The target was bacterial dephospho-CoA kinase: MSCDMASIPLHSNILSKKCKFCKRSSNWPAGVIGLTGGIASGKSTVGRMLSEQDFPVIDTDRLAKEVVEPGKPALEELVRAFGREILTGNKTLDRRRMLEVILTDADARQLAEKIIHPRVFKRMDQILQHLAASGDNIVIVEVPLLFEAGWQDMFDYVVTVLTHESLCVKRLIKCKEISRDTAYKWIAIQIPQEVKAGRSDYVIHNNAGLDELRIKVNDLAKVLRHL

The starting binder was a nanobody, numbered sequentially along its chain: QVQLVETGGGLVQPGGSLRLSCTASGFSFSTSNSHWVRQAPGKGLEWLSSILASNGAISYADSVKGRFTISRDNAKNTLYLQMNSLQPDDTAVYFCARLVVLLASDYLDYWGQGTQVTVSS

A model of the two together, with the target as the first chain:
């Protein structure tokens, strides 16, 4: 598998690819839309609202978890490579332990990525090909850390959800049951939302209630239908 | 054990320069996204700059763009922040931090203890 890519222009400013493995395939829908946002920005809510308007939505975090489930080839390869110490008592991948292993060893990180990433890409490629064959022209792909992972060139269009930092902190404390200090640290070590916005084709500001957000998602949906 | 140690802080006059260093033990900067973050007295954390592990891409906050330069030396396992044209509002504790991401929701964050930078006449 190769990281060379060809971009498919939907607008004059569509970004070019950086890696063949992350490359757009000719068998994909005409518009593959990356949806991202800062931690706790409400990106998944925007994705759900787009799904309610009949846009297919792919959750890359769920795909990544799926490919390493018990019984899957990727988990078996990880165990062969790193030992059974990366398993929980329930025979699932101990993700924190796996992160600790790759923390100190660049070769271990590369090997883990070589085991996991091709399978995530293959699964995503299969889903995109199926959607194109069924007549879906615009597909949403949710990528929480799109820019941090360097995936921006894979998509024909990138949408970023922005939310005031104070709202993100409030949501993190409530939903993740973490301290205020920890929430601020998690936000501070991500690429700032404003930088992500400057690299995006479309921005949704999520600073009010769900009714206002739905209006903004309706506006986005109109734009996406005319790509 | 994973440790990040910042050095190079101190007192400097306005317009002056400092170079901060962050030395890592127990891990390599080349395997993670690396960040400089500061906290001014009575203020929250402010992200300053990052180097991505994936492609080496560098980003800066608007407040420091053009004045600060992030770099790393993988052979010395050290992250640097060159700070020029320092002003009193750059007074803060400066932290290096790293984020290791395997999957979108699976990550570890590590922080140093910080080094004080004071800009005053």
């Amino acid at each position: 598998m190769s990281c060379d890519m060809a971009s498919i222009p939907l607008h004059s400013n569509i970004l070019s690819k950086k890696c063949k493995f992350c490359k757009r395939s000719s068998n994909w829908p005409a518009g593959v839309i990356g949806l991202t946002g800062g931690i706790a920005s409400g990106k998944s809510t925007v994705g759900r609202m787009l799904s309610e308007q009949d846009f297919p939505v792919i959750d890359t975090d769920r795909l990544a978890k799926e490919v390493v489930e018990p019984g899957k080839p990727a988990l078996e390869e990880l165990v062969r490579a790193f030992g059974r110490e990366i398993l929980t008592g329930n025979k699932t991948l101990d993700r924190r332990r796996m992160l600790e292993v790759i923390l100190t060893d660049a070769d271990a990180r590369q090997l883990a990525e070589k085991i996991i990433h091709p399978r995530v890409f293959k699964r995503m490629d299969q889903i995109l090909q199926h959607l194109a064959a069924s007549g879906d022209n615009i597909v949403i792909v949710e990528v929480p850390l799109l820019f941090e992972a360097g995936w921006q060139d894979m998509f024909d269009y990138v949408v970023t959800v922005l939310t005031h930092e104070s709202l993100c902190v409030k949501r993190l404390i409530k939903c993740k049951e973490i301290s205020r200090d920890t929430a601020y640290k998690w936000i501070a070590i991500q690429i700032p939302q404003e930088v992500k916005a400057g690299r995006s084709d479309y921005v949704i500001h999520n600073n009010a209630g769900l009714d206002e957000l739905r209006i903004k998602v309706n506006d986005l949906a109109k734009v996406l239908r005319h790509l | 054990q994973v440790q990040l140690v910042e050095t190079g802080g101190g007192l400097v006059q306005p317009g002056g320069s400092l170079r901060l260093s962050c030395t890592a033990s127990g891990f390599s900067f080349s395997t993670s996204n690396s960040h400089w973050v500061r906290q001014a007295p009575g203020k929250g954390l402010e992200w300053l700059s990052s180097i991505l592990a994936s492609n080496g891409a560098i980003s800066y906050a608007d407040s420091v763009k053009g004045r600060f330069t992030i770099s790393r030396d993988n052979a010395k396992n050290t992250l640097y922040l060159q700070m020029n044209s320092l002003q009193p509002d750059d007074t803060a504790v400066y932290f290096c931090a790293r984020l290791v991401v395997l999957l979108a929701s699976d990550y570890l964050d590590y922080w140093g203890q910080g080094t004080q930078v004071t800009v005053s006449s």

All structures and outcomes described here are computational predictions, and none was measured in an experiment.

## Candidate 1: N55S/V100I

The first candidate altered binder Asn55 in CDR2, which had no consistent contact with the target, and Val100 in CDR3, which rested against target Ile102 and Leu103. It was predicted to bind more weakly, so the starting design remained the baseline. The complex could not be modelled with confidence, leaving no contacts to explain the result or separate the two edits.

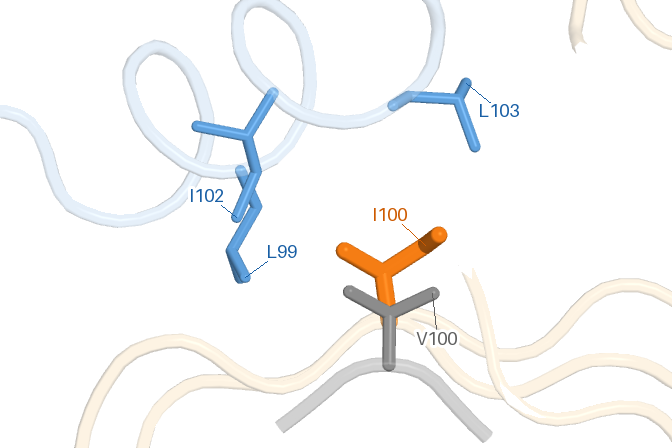
V100I beside target Leu99, Ile102 and Leu103, with the old side chain in gray, the new one in orange and target residues in blue. Throughout, dashed lines are the polar contacts of just the one model drawn; the discussion ignores those that don't recur across predictions.

## Candidate 2: G26R/L102R

Arginine replaced both binder Gly26 in CDR1, which grazed target Thr104, and binder Leu102 in CDR3, which lay against the helical target residues Met98, Leu99 and Ile102. The pair was computed to be highly unfavorable and was discarded. No reliable binding geometry emerged. Burying a charge in the nonpolar patch around position 102 was a plausible cause, although G26R may also have contributed.

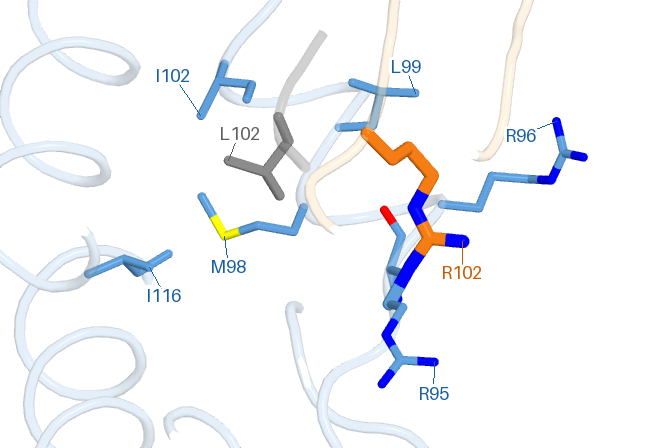
L102R among target residues including Met98, Leu99, Ile102 and Ile116.

## Candidate 3: N55D/L102F

Binder Asn55, without a steady partner, became aspartate, while binder Leu102, against target Met98, Leu99 and Ile102, became phenylalanine. This candidate was predicted to bind more tightly and became the baseline.

Phe102 kept target Met98 and Ile102 and exchanged Leu99 for Ala112, Glu113 and Ile116, whereas Asp55 only brushed target Gln152. The larger ring probably filled the space between helices better, though neither edit was tested alone. Among other shifts, binder Ala104 gained a backbone hydrogen bond with target Leu145, and binder Asp109 lost its bond to target Trp186.

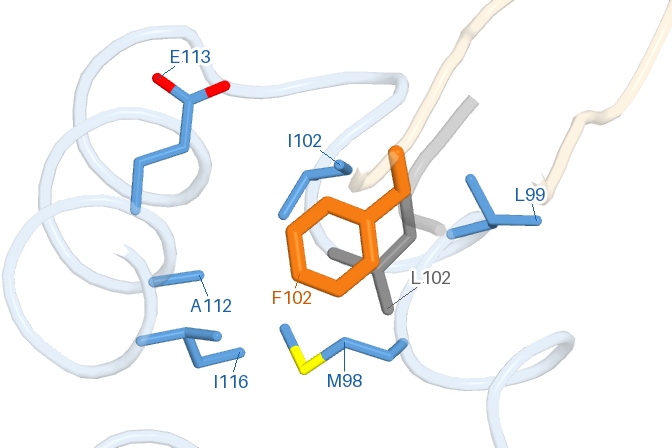
L102F with target Met98, Leu99, Ile102, Ala112, Glu113 and Ile116.

## Candidate 4: S28T

A single edit added a methyl group to binder Ser28, a CDR1 residue in marginal contact with target Leu103. The change was predicted to be advantageous and was carried forward. Thr28 lightly touched target Leu103, Thr104 and Ala106, and the backbone of binder Val101 gained a hydrogen bond to target Arg109. The branched side chain may have steadied CDR1, as its own contacts explained little.

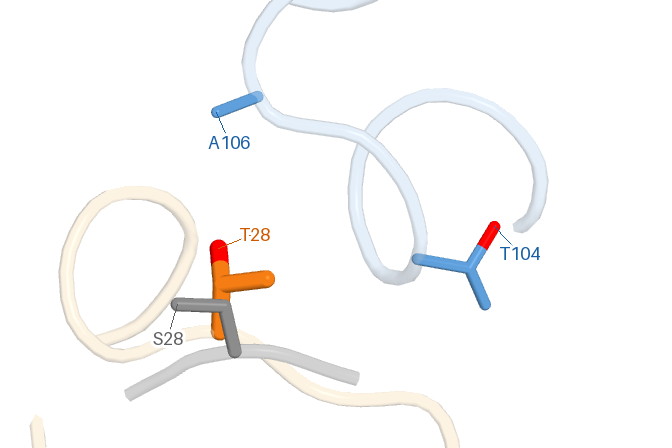
S28T near target Thr104 and Ala106.

## Candidate 5: Y107W/L108M

Two CDR3 neighbors changed together: Tyr107, which in the baseline contacted target Leu145, and Leu108, which contacted target Arg96 and Leu99. The combination was computed to be favorable, and both edits entered the baseline.

The new residues kept those partners, with Trp107 adding target Ile39 and Trp186 and Met108 adding target Glu100. Binder Thr28 also formed hydrogen bonds to the target backbone at Leu103 and Thr104. The broader indole and longer, flexible methionine probably covered more surface, but their contributions could not be separated.

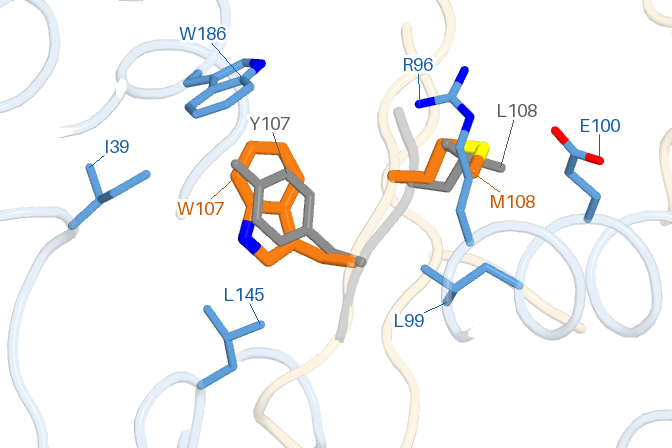
Y107W/L108M with target Ile39, Arg96, Leu99, Glu100, Leu145 and Trp186.

## Candidate 6: V100L

Binder Val100, by now nestled against target Leu99, Ile102 and Leu103, was lengthened to leucine. The edit was predicted to be tolerated, with essentially no change, and the baseline was kept. Leucine met the same three residues, suggesting that its extra carbon found nothing further to bury.

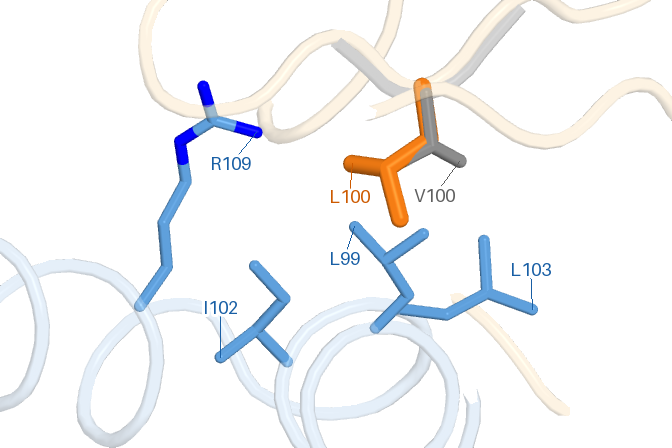
V100L beside target Leu99, Ile102, Leu103 and Arg109.

## Candidate 7: V100L/A104P

The same edit at Val100 was paired with proline in place of binder Ala104, which touched target Trp151 and shared a backbone hydrogen bond with target Leu145. Tighter binding was predicted, and both edits were adopted.

Pro104 lost that hydrogen bond but fitted against target Val143, Pro144, Ala149 and Trp151, while Leu100 retained only target Leu103. Binder Phe102 and Leu103 both gained contact with target His117, although CDR1 lost two hydrogen bonds. Because V100L alone had been neutral, proline was the likely source of the gain, perhaps because its ring stiffened CDR3 and matched a nonpolar surface.

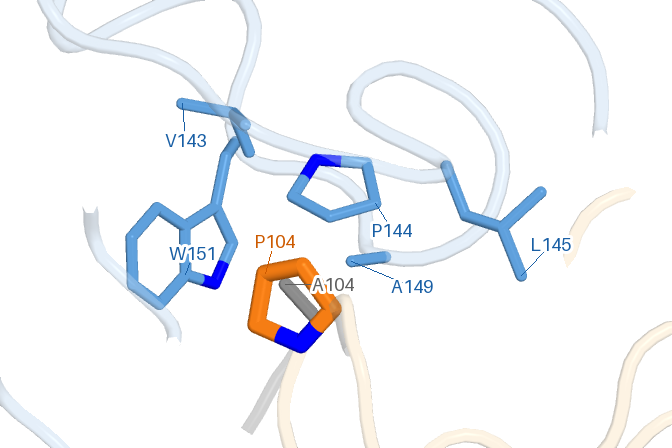
A104P with target Val143, Pro144, Leu145, Ala149 and Trp151.

## Candidate 8: W107D/Y110F

Aspartate replaced binder Trp107, which spanned target Ile39, Leu145 and Trp186, and phenylalanine replaced binder Tyr110, which leaned on target Leu103. The pair was predicted to be severely damaging and was not kept. Phe110 preserved its contact, but Asp107 lost target Ile39 and Trp186, holding Leu145 and making a hydrogen bond from its backbone to target Arg96. Placing a small, charged group on a hydrophobic surface was the likelier cause.

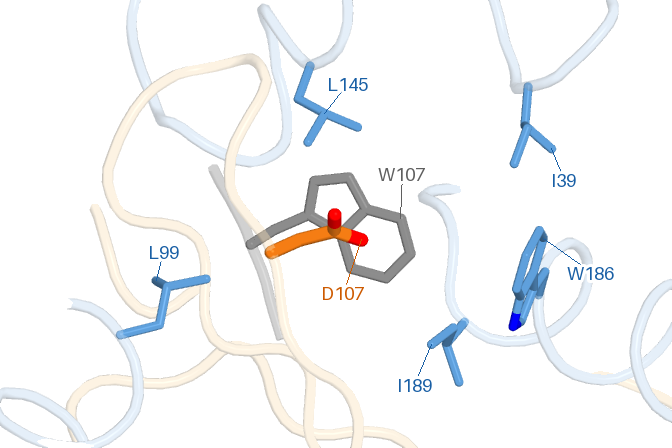
W107D among target residues including Ile39, Leu145 and Trp186.

## Candidate 9: H35M/V101I

Binder His35 in CDR1 lay against target Ile189 and hydrogen-bonded to its backbone, while binder Val101 contacted target Glu148 and Ala149 and bonded through its own backbone to target Arg109. Their replacement by methionine and isoleucine was computed to be favorable, giving a new baseline.

Met35 stayed on Ile189 without the hydrogen bond, and Ile101 kept all of valine's partners. The contacts therefore did not explain the gain, although closer nonpolar packing was possible.

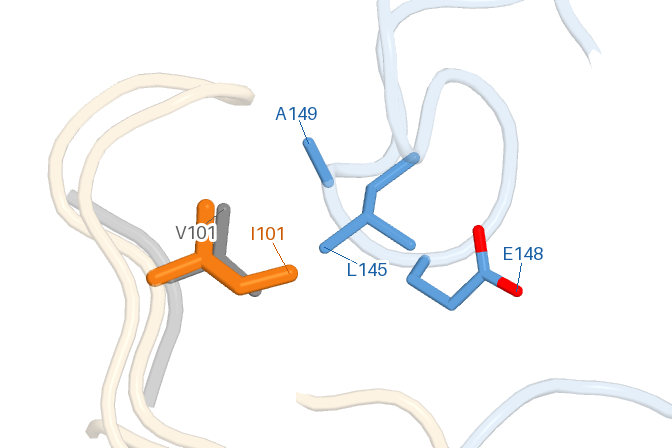
V101I beside target Leu145, Glu148 and Ala149.

## Candidate 10: L99R/M108Q

This candidate changed binder Leu99, which touched target Glu148 and Ile189, and binder Met108, which lay along target Arg96, Leu99 and Glu100. It was predicted to bind much more weakly, and the baseline stood.

Arg99 kept target Ile189 and bonded to the backbone of target Trp186, but formed no salt bridge with Glu148. Gln108 only skimmed target Arg96 and Leu99, and binder Phe102 lost target Glu113 and His117. Polar groups at one or both sites apparently loosened the packing of CDR3.

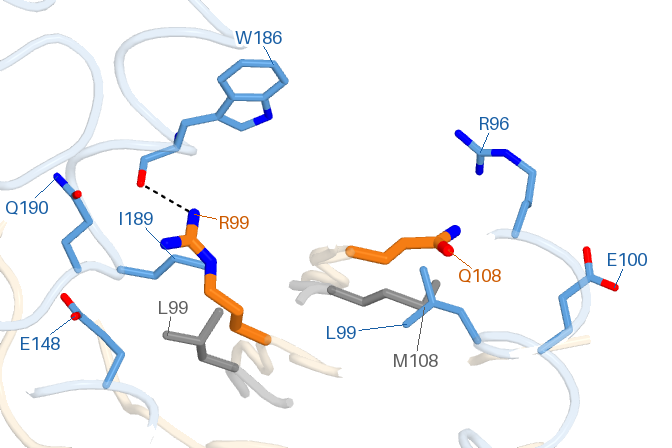
L99R/M108Q with target Arg96, Leu99, Glu100, Glu148, Trp186 and Ile189.

## Candidate 11: N33F/Y110E

Binder Asn33 in CDR1, hydrogen-bonded to the backbone of target Glu148, became phenylalanine, and binder Tyr110, against target Leu103, became glutamate. Computed to be strongly unfavorable, these edits were dropped. Phe33 contacted target Glu148 and Ile191 but could not supply the hydrogen bond, while Glu110 remained on target Leu103. Either the lost bond or a carboxylate beside leucine could have accounted for the penalty.

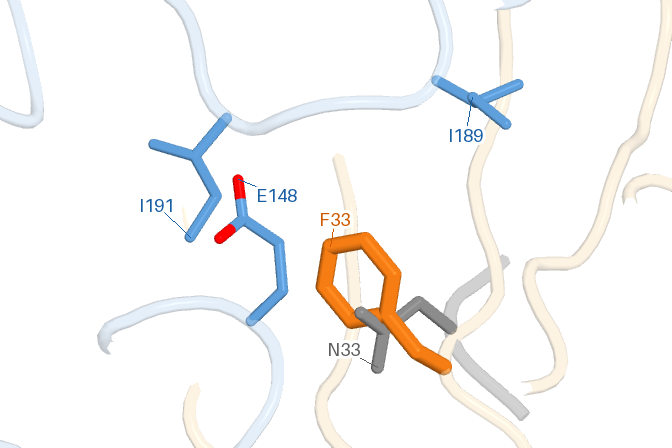
N33F near target Glu148, Ile189 and Ile191.

## Candidate 12: L99F/W107M

Phenylalanine took the place of binder Leu99, against target Glu148 and Ile189, and methionine that of binder Trp107, against target Ile39, Leu145 and Trp186. Far weaker binding was predicted, so neither edit was retained.

Both residues kept these partners. Met107 also reached target Ile189, but lacked the backbone hydrogen bond that Trp107 made to target Arg96 in the baseline. Hydrophobicity alone seemed insufficient: methionine may have been a poor substitute for the flat indole, or phenylalanine too bulky at position 99.

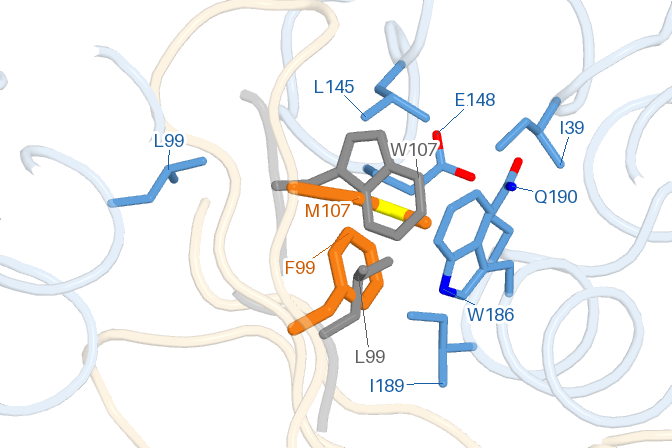
L99F/W107M with target Ile39, Leu145, Glu148, Trp186 and Ile189.

## Candidate 13: I101D/D106W

Binder Ile101, beside target Glu148 and Ala149, became aspartate, and binder Asp106, salt-bridged to target Arg95, became tryptophan. The combination was predicted to be highly damaging and was set aside.

Asp101 kept only its backbone bond to target Arg109. Trp106 touched target Ala64, Leu93, Arg95, Leu99 and Ile116, but the salt bridge was gone. That loss, or repulsion between Asp101 and target Glu148, probably outweighed the added surface.

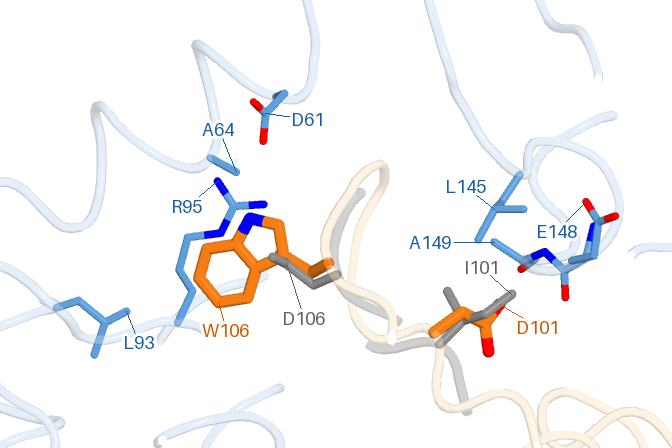
I101D/D106W with target Ala64, Leu93, Arg95, Glu148 and Ala149.

## Candidate 14: L103V/D109V

Valine was introduced at binder Leu103, which contacted target His117 and Trp151, and at binder Asp109, which contacted target Ile189. The candidate was computed to be unfavorable, leaving the baseline unchanged. Val109 stayed on Ile189, whereas Val103 traded both partners for target Ala64, and binder Phe102 lost its packing against target His117. The shorter reach at position 103 offered the more evident explanation, though it was not isolated.

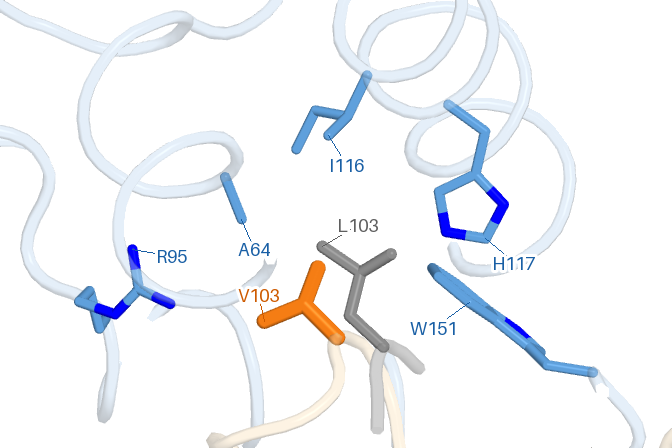
L103V among target residues including Ala64, His117 and Trp151.

## Candidate 15: A57E

Binder Ala57 in CDR2, which had no persistent target contact, became glutamate. Predicted binding was about the same, and the edit was not carried forward. Glu57 formed a salt bridge with target Arg199, to which binder Ser59 also gained a hydrogen bond. These interactions may only have repaid the cost of removing water from the polar groups.

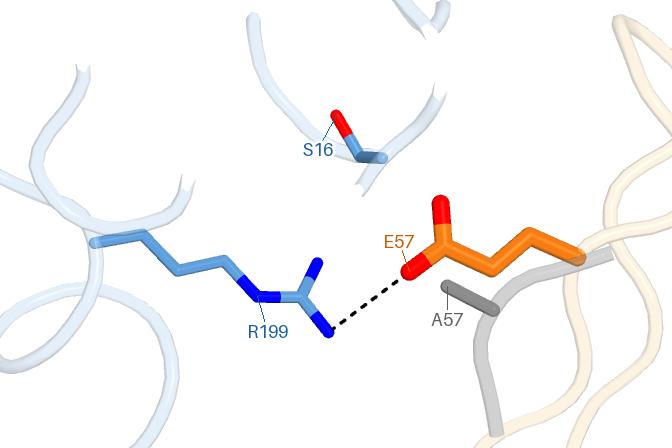
A57E with target Ser16 and Arg199.

## The resulting design and the target's preferences

Candidate 9 was the best design overall, carrying S28T/H35M/N55D/V100L/V101I/L102F/A104P/Y107W/L108M. It was predicted to bind much more tightly than the starting nanobody, and its interface was modelled with confidence.

Its sequence was: QVQLVETGGGLVQPGGSLRLSCTASGFTFSTSNSMWVRQAPGKGLEWLSSILASDGAISYADSVKGRFTISRDNAKNTLYLQMNSLQPDDTAVYFCARLLIFLPSDWMDYWGQGTQVTVSS

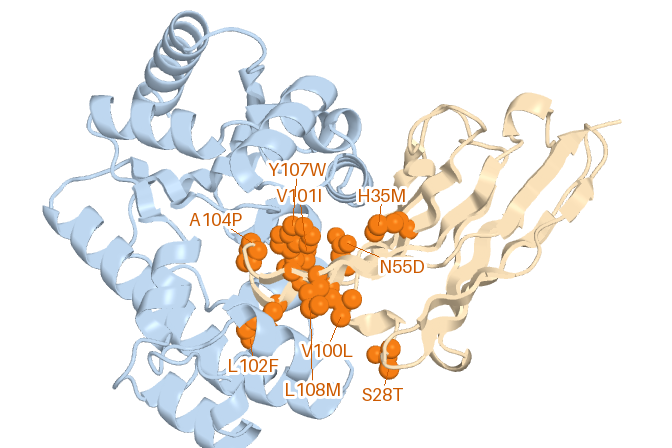
The whole final complex, with the target in pale blue, the binder in pale orange and side chains that differ from the start as orange spheres.

The predictions favored an interface carried by a largely hydrophobic CDR3 with well-matched shapes. They supported an aromatic ring at binder position 102, between target Met98, Ile102 and Ile116; proline at 104, against target Pro144 and Trp151; and tryptophan at 107, across target Ile39, Leu145 and Trp186. Around these, the preferred binder had leucine at 99 and 103, isoleucine at 101 and methionine at 35 and 108, while valine or leucine served at 100. It also preserved the hydrogen bond from binder Asn33 to the backbone of target Glu148 and the salt bridge from binder Asp106 to target Arg95.

Most edits came in pairs, so preferences at single positions remained inferences. Within that limit, the predictions argued against charged or strongly polar replacements at binder positions 99, 101, 102, 107, 108 and 110, smaller side chains at 103 and 107, and bulky aromatics in place of Asn33 or Asp106.